# Changes to a minibinder against a YcfA family protein

The surface covered by the binder had two parts: a β-sheet with an exposed edge strand, and a neighbouring helix bearing acidic and aromatic side chains. It belonged to a YcfA family protein from Candidatus Bipolaricaulota. The 65-residue minibinder paired its first strand with that edge and laid its own helix across the sheet.

Target sequence: MLSKNLKKRLAKLKRNPKHVRFDQLDALLRAAGFTLRGVHGSHYYYKRGKKLITLVKPHGGRKFCAPQDVKDLVRYLEHEVNSHEEEL

Starting binder sequence: GSNYALIIASSAEKLSDGRLRIKLTIRRAGEKKLERPTVIVDRKDLSKYAPELAQIFREFFEIMQ

Here is the predicted structure of the unmutated complex.
């Protein structure tokens, strides 16, 4: 699931986290095997097996996800890529 | 308002008494530091948590039933 293409996308986001739209993160999570489970307010809940992640969709006129959220998500998914052999 | 900007729940383990042990990676709103707490959650206590956490915990209870 964590393909060469996914690794390339993660590296790109890591270099430039400031202009990332929510749709880009949604697509990234779906490519990593997560599915959307529900929405509460601006929080979108994604699930992959026993792993759950929330993302905040930009609101109040903002177009981009918070850069820190992008960095943290990328860092998490990089750990998943490096550990993909231990997926159960 | 939300107390959390990011929540990742990386694993859950069902305890013998029906509670869940859940590993989280969280960043609180306005904070830069990530925290990686392990929490033990009772289904009856879900209303005591922030809404975004309660929803995650509820999903785990449904998954693990």
């Amino acid at each position: 699931m964590l393909s060469k293409n996914l690794k390339k996308r993660l590296a790109k986001l890591k270099r430039n986290p400031k202009h990332v739209r929510f749709d880009q993160l949604d697509a990234l999570l779906r490519a990593a095997g997560f599915t959307l489970r529900g929405v509460h307010g601006s929080h979108y809940y994604y699930k992959r097996g026993k792993k759950l992640i929330t993302l905040v969709k930009p609101h109040g006129g903002r177009k981009f996800c918070a850069p820190q959220d992008v960095k943290d998500l990328v860092r998490y998914l990089e750990h998943e890529v490096n550990s993909h052999e231990e997926e159960l | 308002g939300s107390n959390y900007a990011l929540i990742i729940a990386s694993s859950a383990e069902k305890l013998s008494d029906g509670r869940l042990r859940i590993k989280l990676t969280i960043r609180r709103a306005g904070e830069k530091k990530l925290e990686r707490p392990t929490v033990i959650v009772d289904r009856k206590d879900l209303s005591k948590y922030a809404p975004e956490l309660a929803q995650i915990f509820r999903e785990f209870f449904e998954i693990m039933q």

The structures and binding effects described here, however plausible, were computed and not measured. Each round made one change to the running best, initially the starting design.

## Round 1: L34E

Binder Leu34, in a loop, rested against target Asp72. With glutamate there, predicted affinity decreased, and the change was dropped. The variant could not be placed on the target with confidence. Repulsion between the new carboxylate and Asp72 was one possible cause.

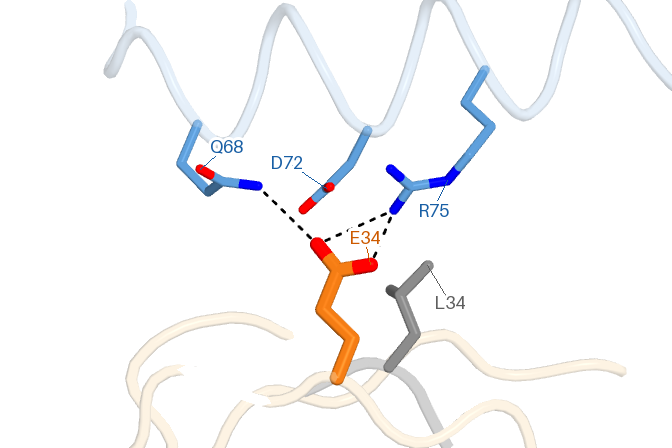
L34E near target Gln68, Asp72 and Arg75, with the old side chain in gray, the new one in orange and target residues in blue. Only one of the repeated predictions is pictured each time, with dashes for its possible hydrogen bonds; some don't hold up in repeat predictions, and the text doesn't count them.

## Round 2: Q55E

Gln55, in the binder helix, lay against target Tyr45. Glutamate left computed binding about the same, so glutamine stayed. Glu55 still touched Tyr45, suggesting that this contact depended more on the shape the two side chains share than on charge.

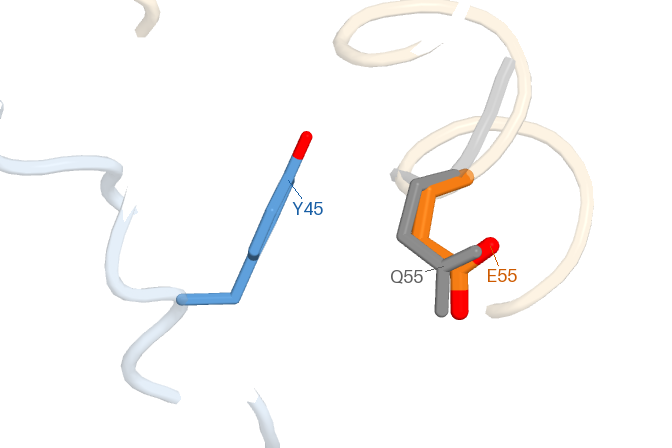
Q55E beside target Tyr45.

## Round 3: L34F

Loop residue Leu34, in contact with target Asp72, became phenylalanine. The variant was a poorer predicted binder and was set aside. No reliable bound arrangement emerged. Since both an acid and an aromatic ring had fared worse, the binder loop may have depended on leucine's particular shape.

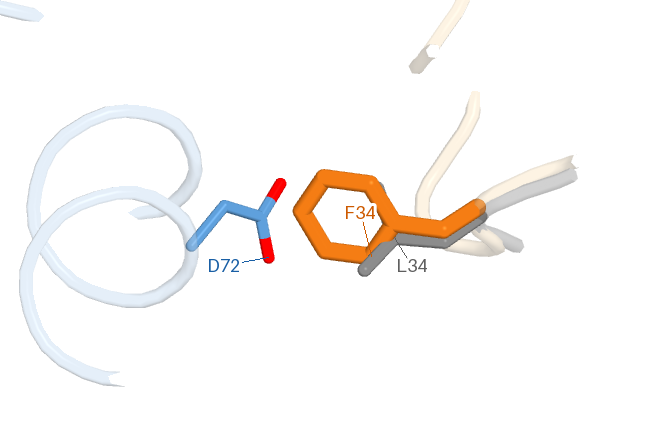
L34F near target Asp72, with the variant laid onto the earlier design's pose.

## Round 4: I56A

Ile56 pointed from the binder helix into target Tyr45, Leu52 and Thr54. When it was shortened to alanine, computed binding went up greatly, and this became the running best.

Ala56 touched only Tyr45. Elsewhere, binder Gln55 reached target His40 and binder Ile63 reached target Lys50 and Leu52, while binder Leu34 eased away from target Asp72. The branched isoleucine had probably crowded the interface, and a methyl group let the helix settle along the sheet. Alanine's strong preference for helices may also have helped.

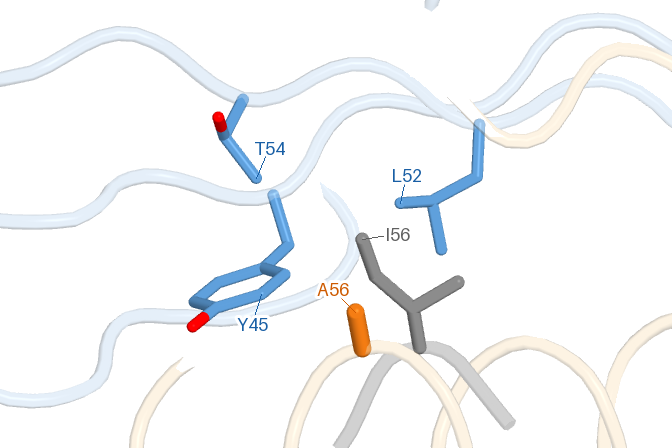
I56A facing target Tyr45, Leu52 and Thr54.

## Round 5: E59M

Glu59, in the binder helix, formed a salt bridge with target Arg37 and touched target Tyr45 and Leu52. Methionine came out behind in the prediction and was not kept. Met59 lay against target Arg37, Gly38, Tyr45 and Leu52, while binder Ile63 lost target Lys50 and Leu52. Nonpolar contact apparently did not make up for the missing charge pair.

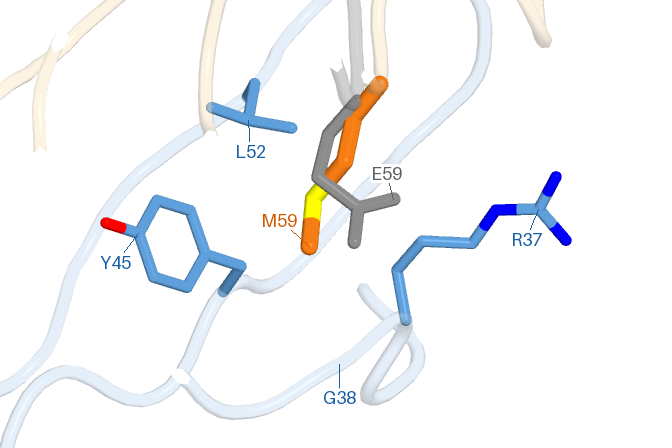
E59M among target Arg37, Gly38, Tyr45 and Leu52.

## Round 6: E52P

Glu52, early in the binder helix, touched target His43 and made a backbone hydrogen bond to target Tyr45. Predicted affinity decreased sharply with proline, so glutamate remained.

Pro52 kept those interactions. Binder Leu34 regained target Asp72 and binder Gln55 hydrogen-bonded to target His40, but binder Ile63 left target Lys50 and Leu52. A rigid ring directly after binder Pro51 may have tilted the helix, although the contacts alone did not explain so large a loss.

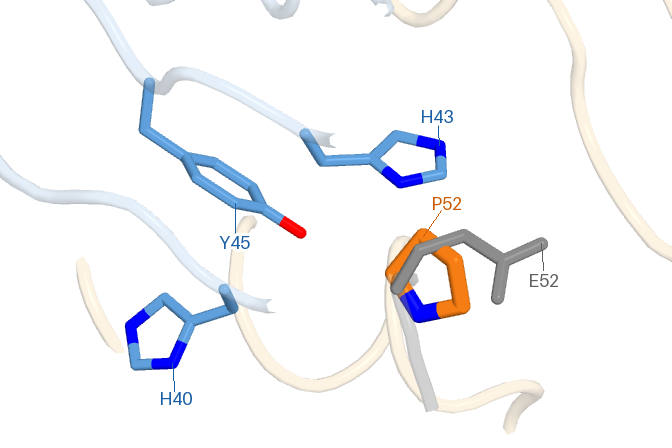
E52P with target His40, His43 and Tyr45.

## Round 7: E59F

Phenylalanine replaced binder Glu59, the helix residue that paired with target Arg37 and leaned on target Tyr45 and Leu52. The result was a much poorer predicted binder, and it was discarded. The binder adopted a different pose, with Phe59 against target His40 and Tyr45. As with methionine, loss of the salt bridge probably mattered, and the bulky ring may have added to the disruption.

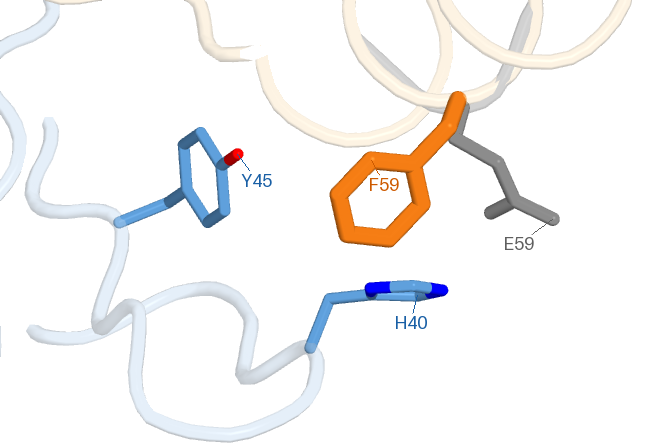
E59F near target His40 and Tyr45, with the old binder laid onto the new pose.

## Round 8: L34V

In the running best, loop residue Leu34 only grazed target Asp72. On changing it to valine, computed binding went down steeply, and leucine was retained. Val34 had no lasting target contact, and the binder sat differently. With even this modest substitution unfavourable, leucine seemed more likely to support the binder's own structure than to grip the target.

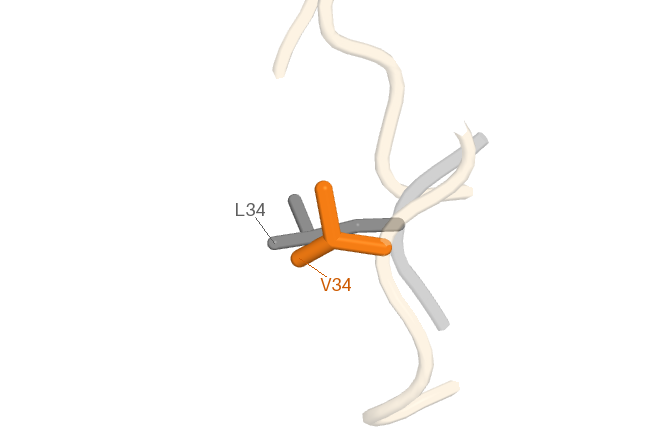
L34V, with the old binder laid onto the new pose and no target residue close enough to draw.

## Round 9: P51R

Pro51, near the start of the binder helix, made only glancing contact with target His40. Arginine came out far behind in the prediction and was rejected. Arg51 found no steady partner on the target. Binder Gln55 gained a hydrogen bond to His40, while binder Ile63 lost target Lys50 and Leu52. Proline's restricted backbone may have helped to position the helix.

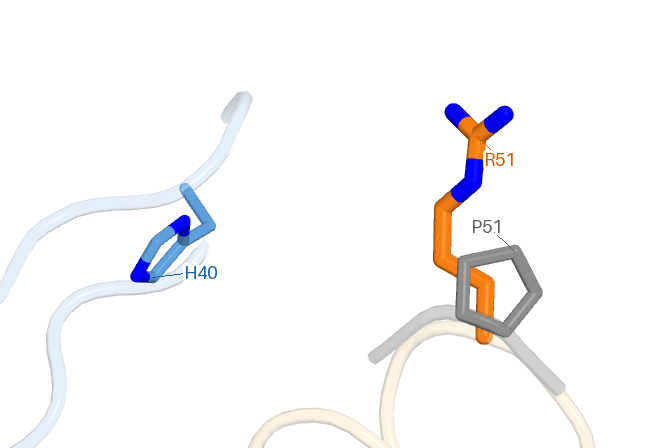
P51R beside target His40.

## Round 10: A9F

Ala9, in the binder's first strand, was hydrogen-bonded backbone to backbone with target Leu52. Phenylalanine caused a large decrease in predicted affinity and was not carried forward. The binder shifted and lost that bond, with Phe9 lying against target Ile53, Asp72 and Leu73. The large ring probably could not be accommodated within the original strand pairing.

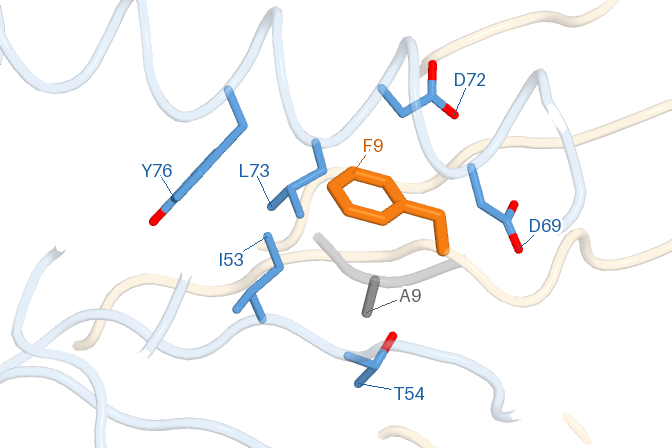
A9F with target Ile53, Asp72, Leu73 and their neighbours, the old binder laid onto the new pose.

## Round 11: I63D

Ile63, late in the binder helix, contacted target Lys47, Lys50 and Leu52. Aspartate came out roughly level in the prediction, and the running best stood. Asp63 formed salt bridges with target Arg37 and Lys47. Binder Ala56 gained target Leu52 and binder Phe60 gained target Lys47, but binder Met64 lost target Lys50. On this basic patch, charge pairing appeared to be an even trade for nonpolar packing.

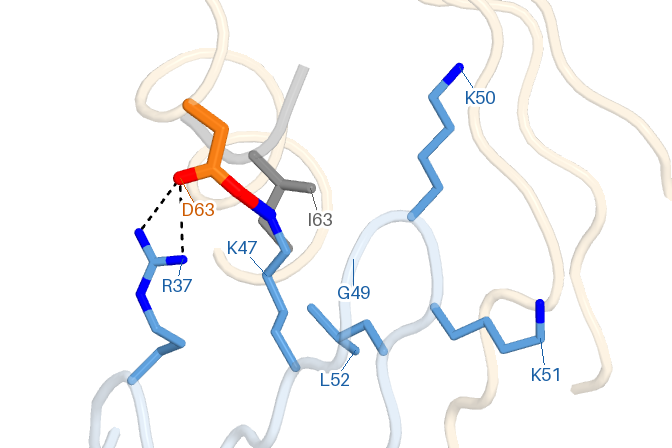
I63D among target Arg37, Lys47, Lys50, Leu52 and nearby residues.

## Round 12: S2Q

Ser2, in the binder's N-terminal loop, lightly brushed target His43. Glutamine made a far poorer predicted binder, so serine stayed. Gln2 held no consistent target contact. Farther away, binder Glu59 lost its salt bridge to target Arg37, and binder Ile63 lost target Lys50. Those losses may have contributed, but their link to the change was unclear.

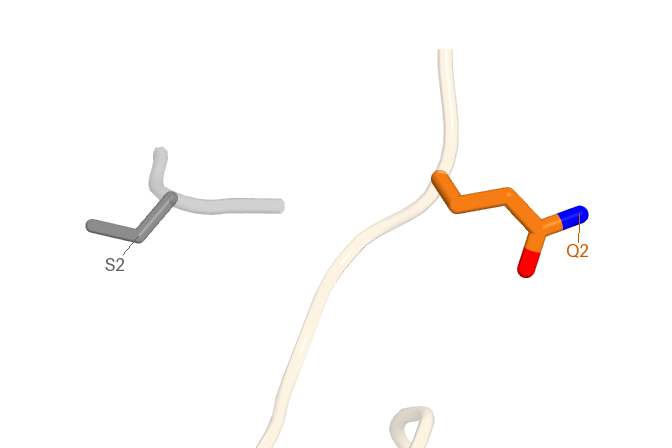
S2Q, with the old binder laid onto the new pose and no target residue near enough to show.

## Round 13: I7Y

Ile7, in the binder's first strand, made backbone hydrogen bonds with target Thr54 and also packed against it. With tyrosine, computed binding went down markedly, and the change was dropped. The binder took another pose, in which Tyr7 merely skimmed target His43. The longer aromatic side chain probably did not fit where the strands met.

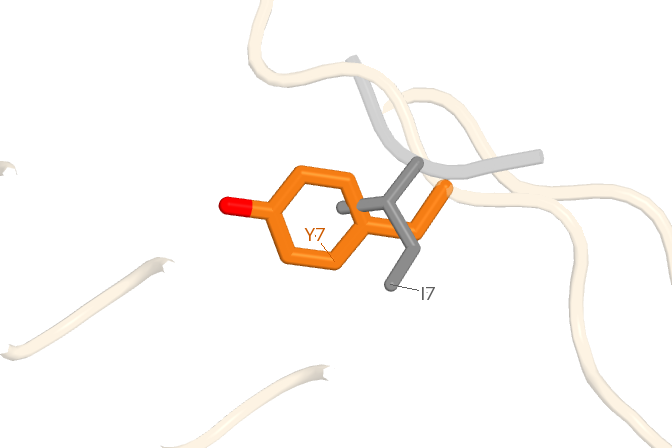
I7Y, with the old binder overlaid on the new pose and no target residue within drawing range.

## Round 14: A9I

Isoleucine replaced binder Ala9, whose backbone paired with target Leu52 at the sheet edge. Predicted affinity increased, and the variant, which also carried I56A, became the running best.

Ile9 kept the backbone bond and added no target contact, while binder Glu59 and Ile63 both lost touch with Leu52. The contacts therefore did not explain the gain. Isoleucine is β-branched and favours strands, so it may have steadied the pairing without the bulk of phenylalanine's ring.

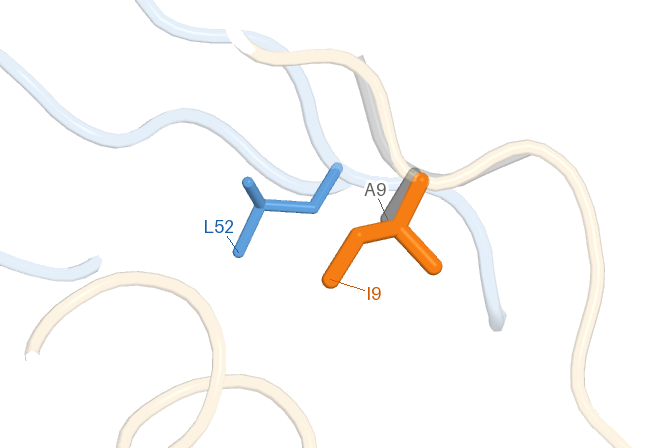
A9I beside target Leu52.

## Round 15: P51Q

Binder Pro51, early in the helix and scarcely touching target His40, became glutamine. The variant came out far behind the running best in the prediction and was set aside. Gln51 touched His40 just as faintly, so the contacts offered no explanation. Taken with the arginine result, this suggested a structural role for proline.

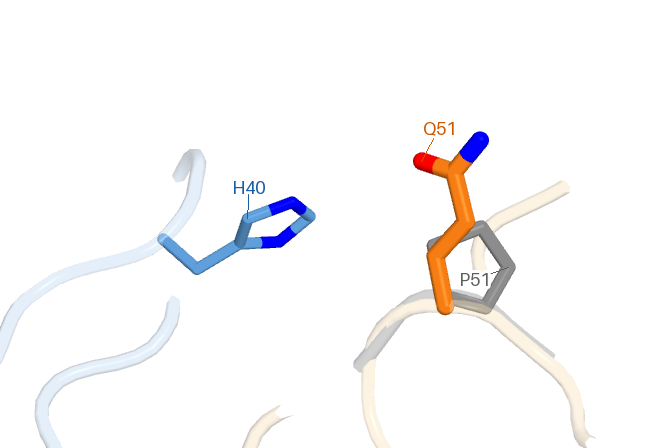
P51Q next to target His40.

## Round 16: L6Y

Leu6, in the binder's first strand, nestled against target Ile53 and Asp72. Tyrosine decreased predicted affinity substantially, and leucine was kept. Tyr6 held those contacts and added a hydrogen bond to the Asp72 backbone, while binder Ile63 regained target Leu52. These additions did not account for the loss, though fitting a larger ring beside the target helix may have introduced strain.

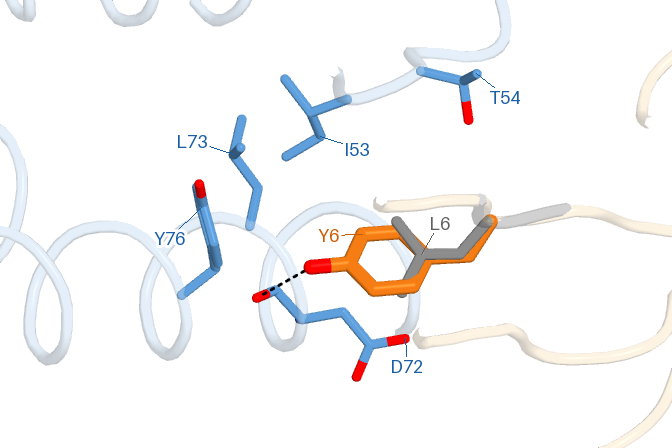
L6Y among target Ile53, Thr54, Asp72, Leu73 and Tyr76.

## The best design

The best design carried I56A and A9I. It was a far better predicted binder than the start, and its interface was modelled with confidence.

Final binder sequence: GSNYALIIISSAEKLSDGRLRIKLTIRRAGEKKLERPTVIVDRKDLSKYAPELAQAFREFFEIMQ

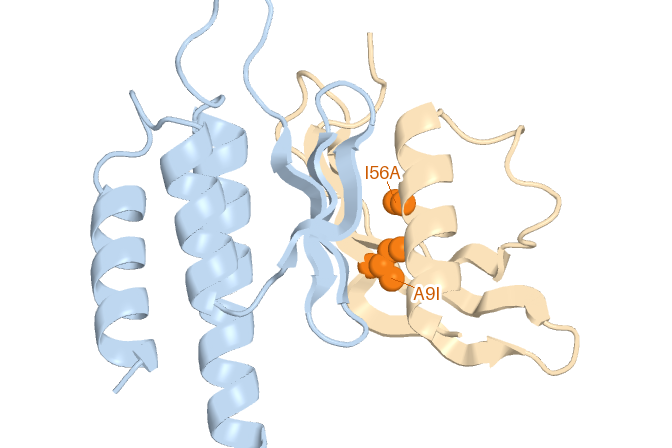
The whole final complex, with the target in pale blue, the binder in pale orange and the side chains changed by A9I and I56A as orange spheres.

## What this target wants from a binder

The predictions favoured a binder strand paired with the target's sheet edge, through backbone bonds from positions 7 and 9 to target Thr54 and Leu52. Aliphatic side chains suited this strand: Leu6 against target Ile53 and Asp72, Ile8 against target Ile53 and Tyr76, and isoleucine at 7 and 9. Nearby, binder Arg27 formed salt bridges with target Asp69 and Asp72, although neither it nor Ile8 was varied.

Along the binder helix, the predictions favoured a small residue at 56, facing target Tyr45, and glutamate at 59, opposite target Arg37. Position 55 accepted glutamine or glutamate, and position 63 isoleucine or aspartate.

The choices to avoid, as computed, were aromatic rings at 6, 7 and 9, a bulky branched residue at 56, nonpolar replacements at 59 and proline at 52. Binder Ser2, Leu34 and Pro51 were best left alone: despite their marginal contact with the target, every replacement tried lowered predicted affinity.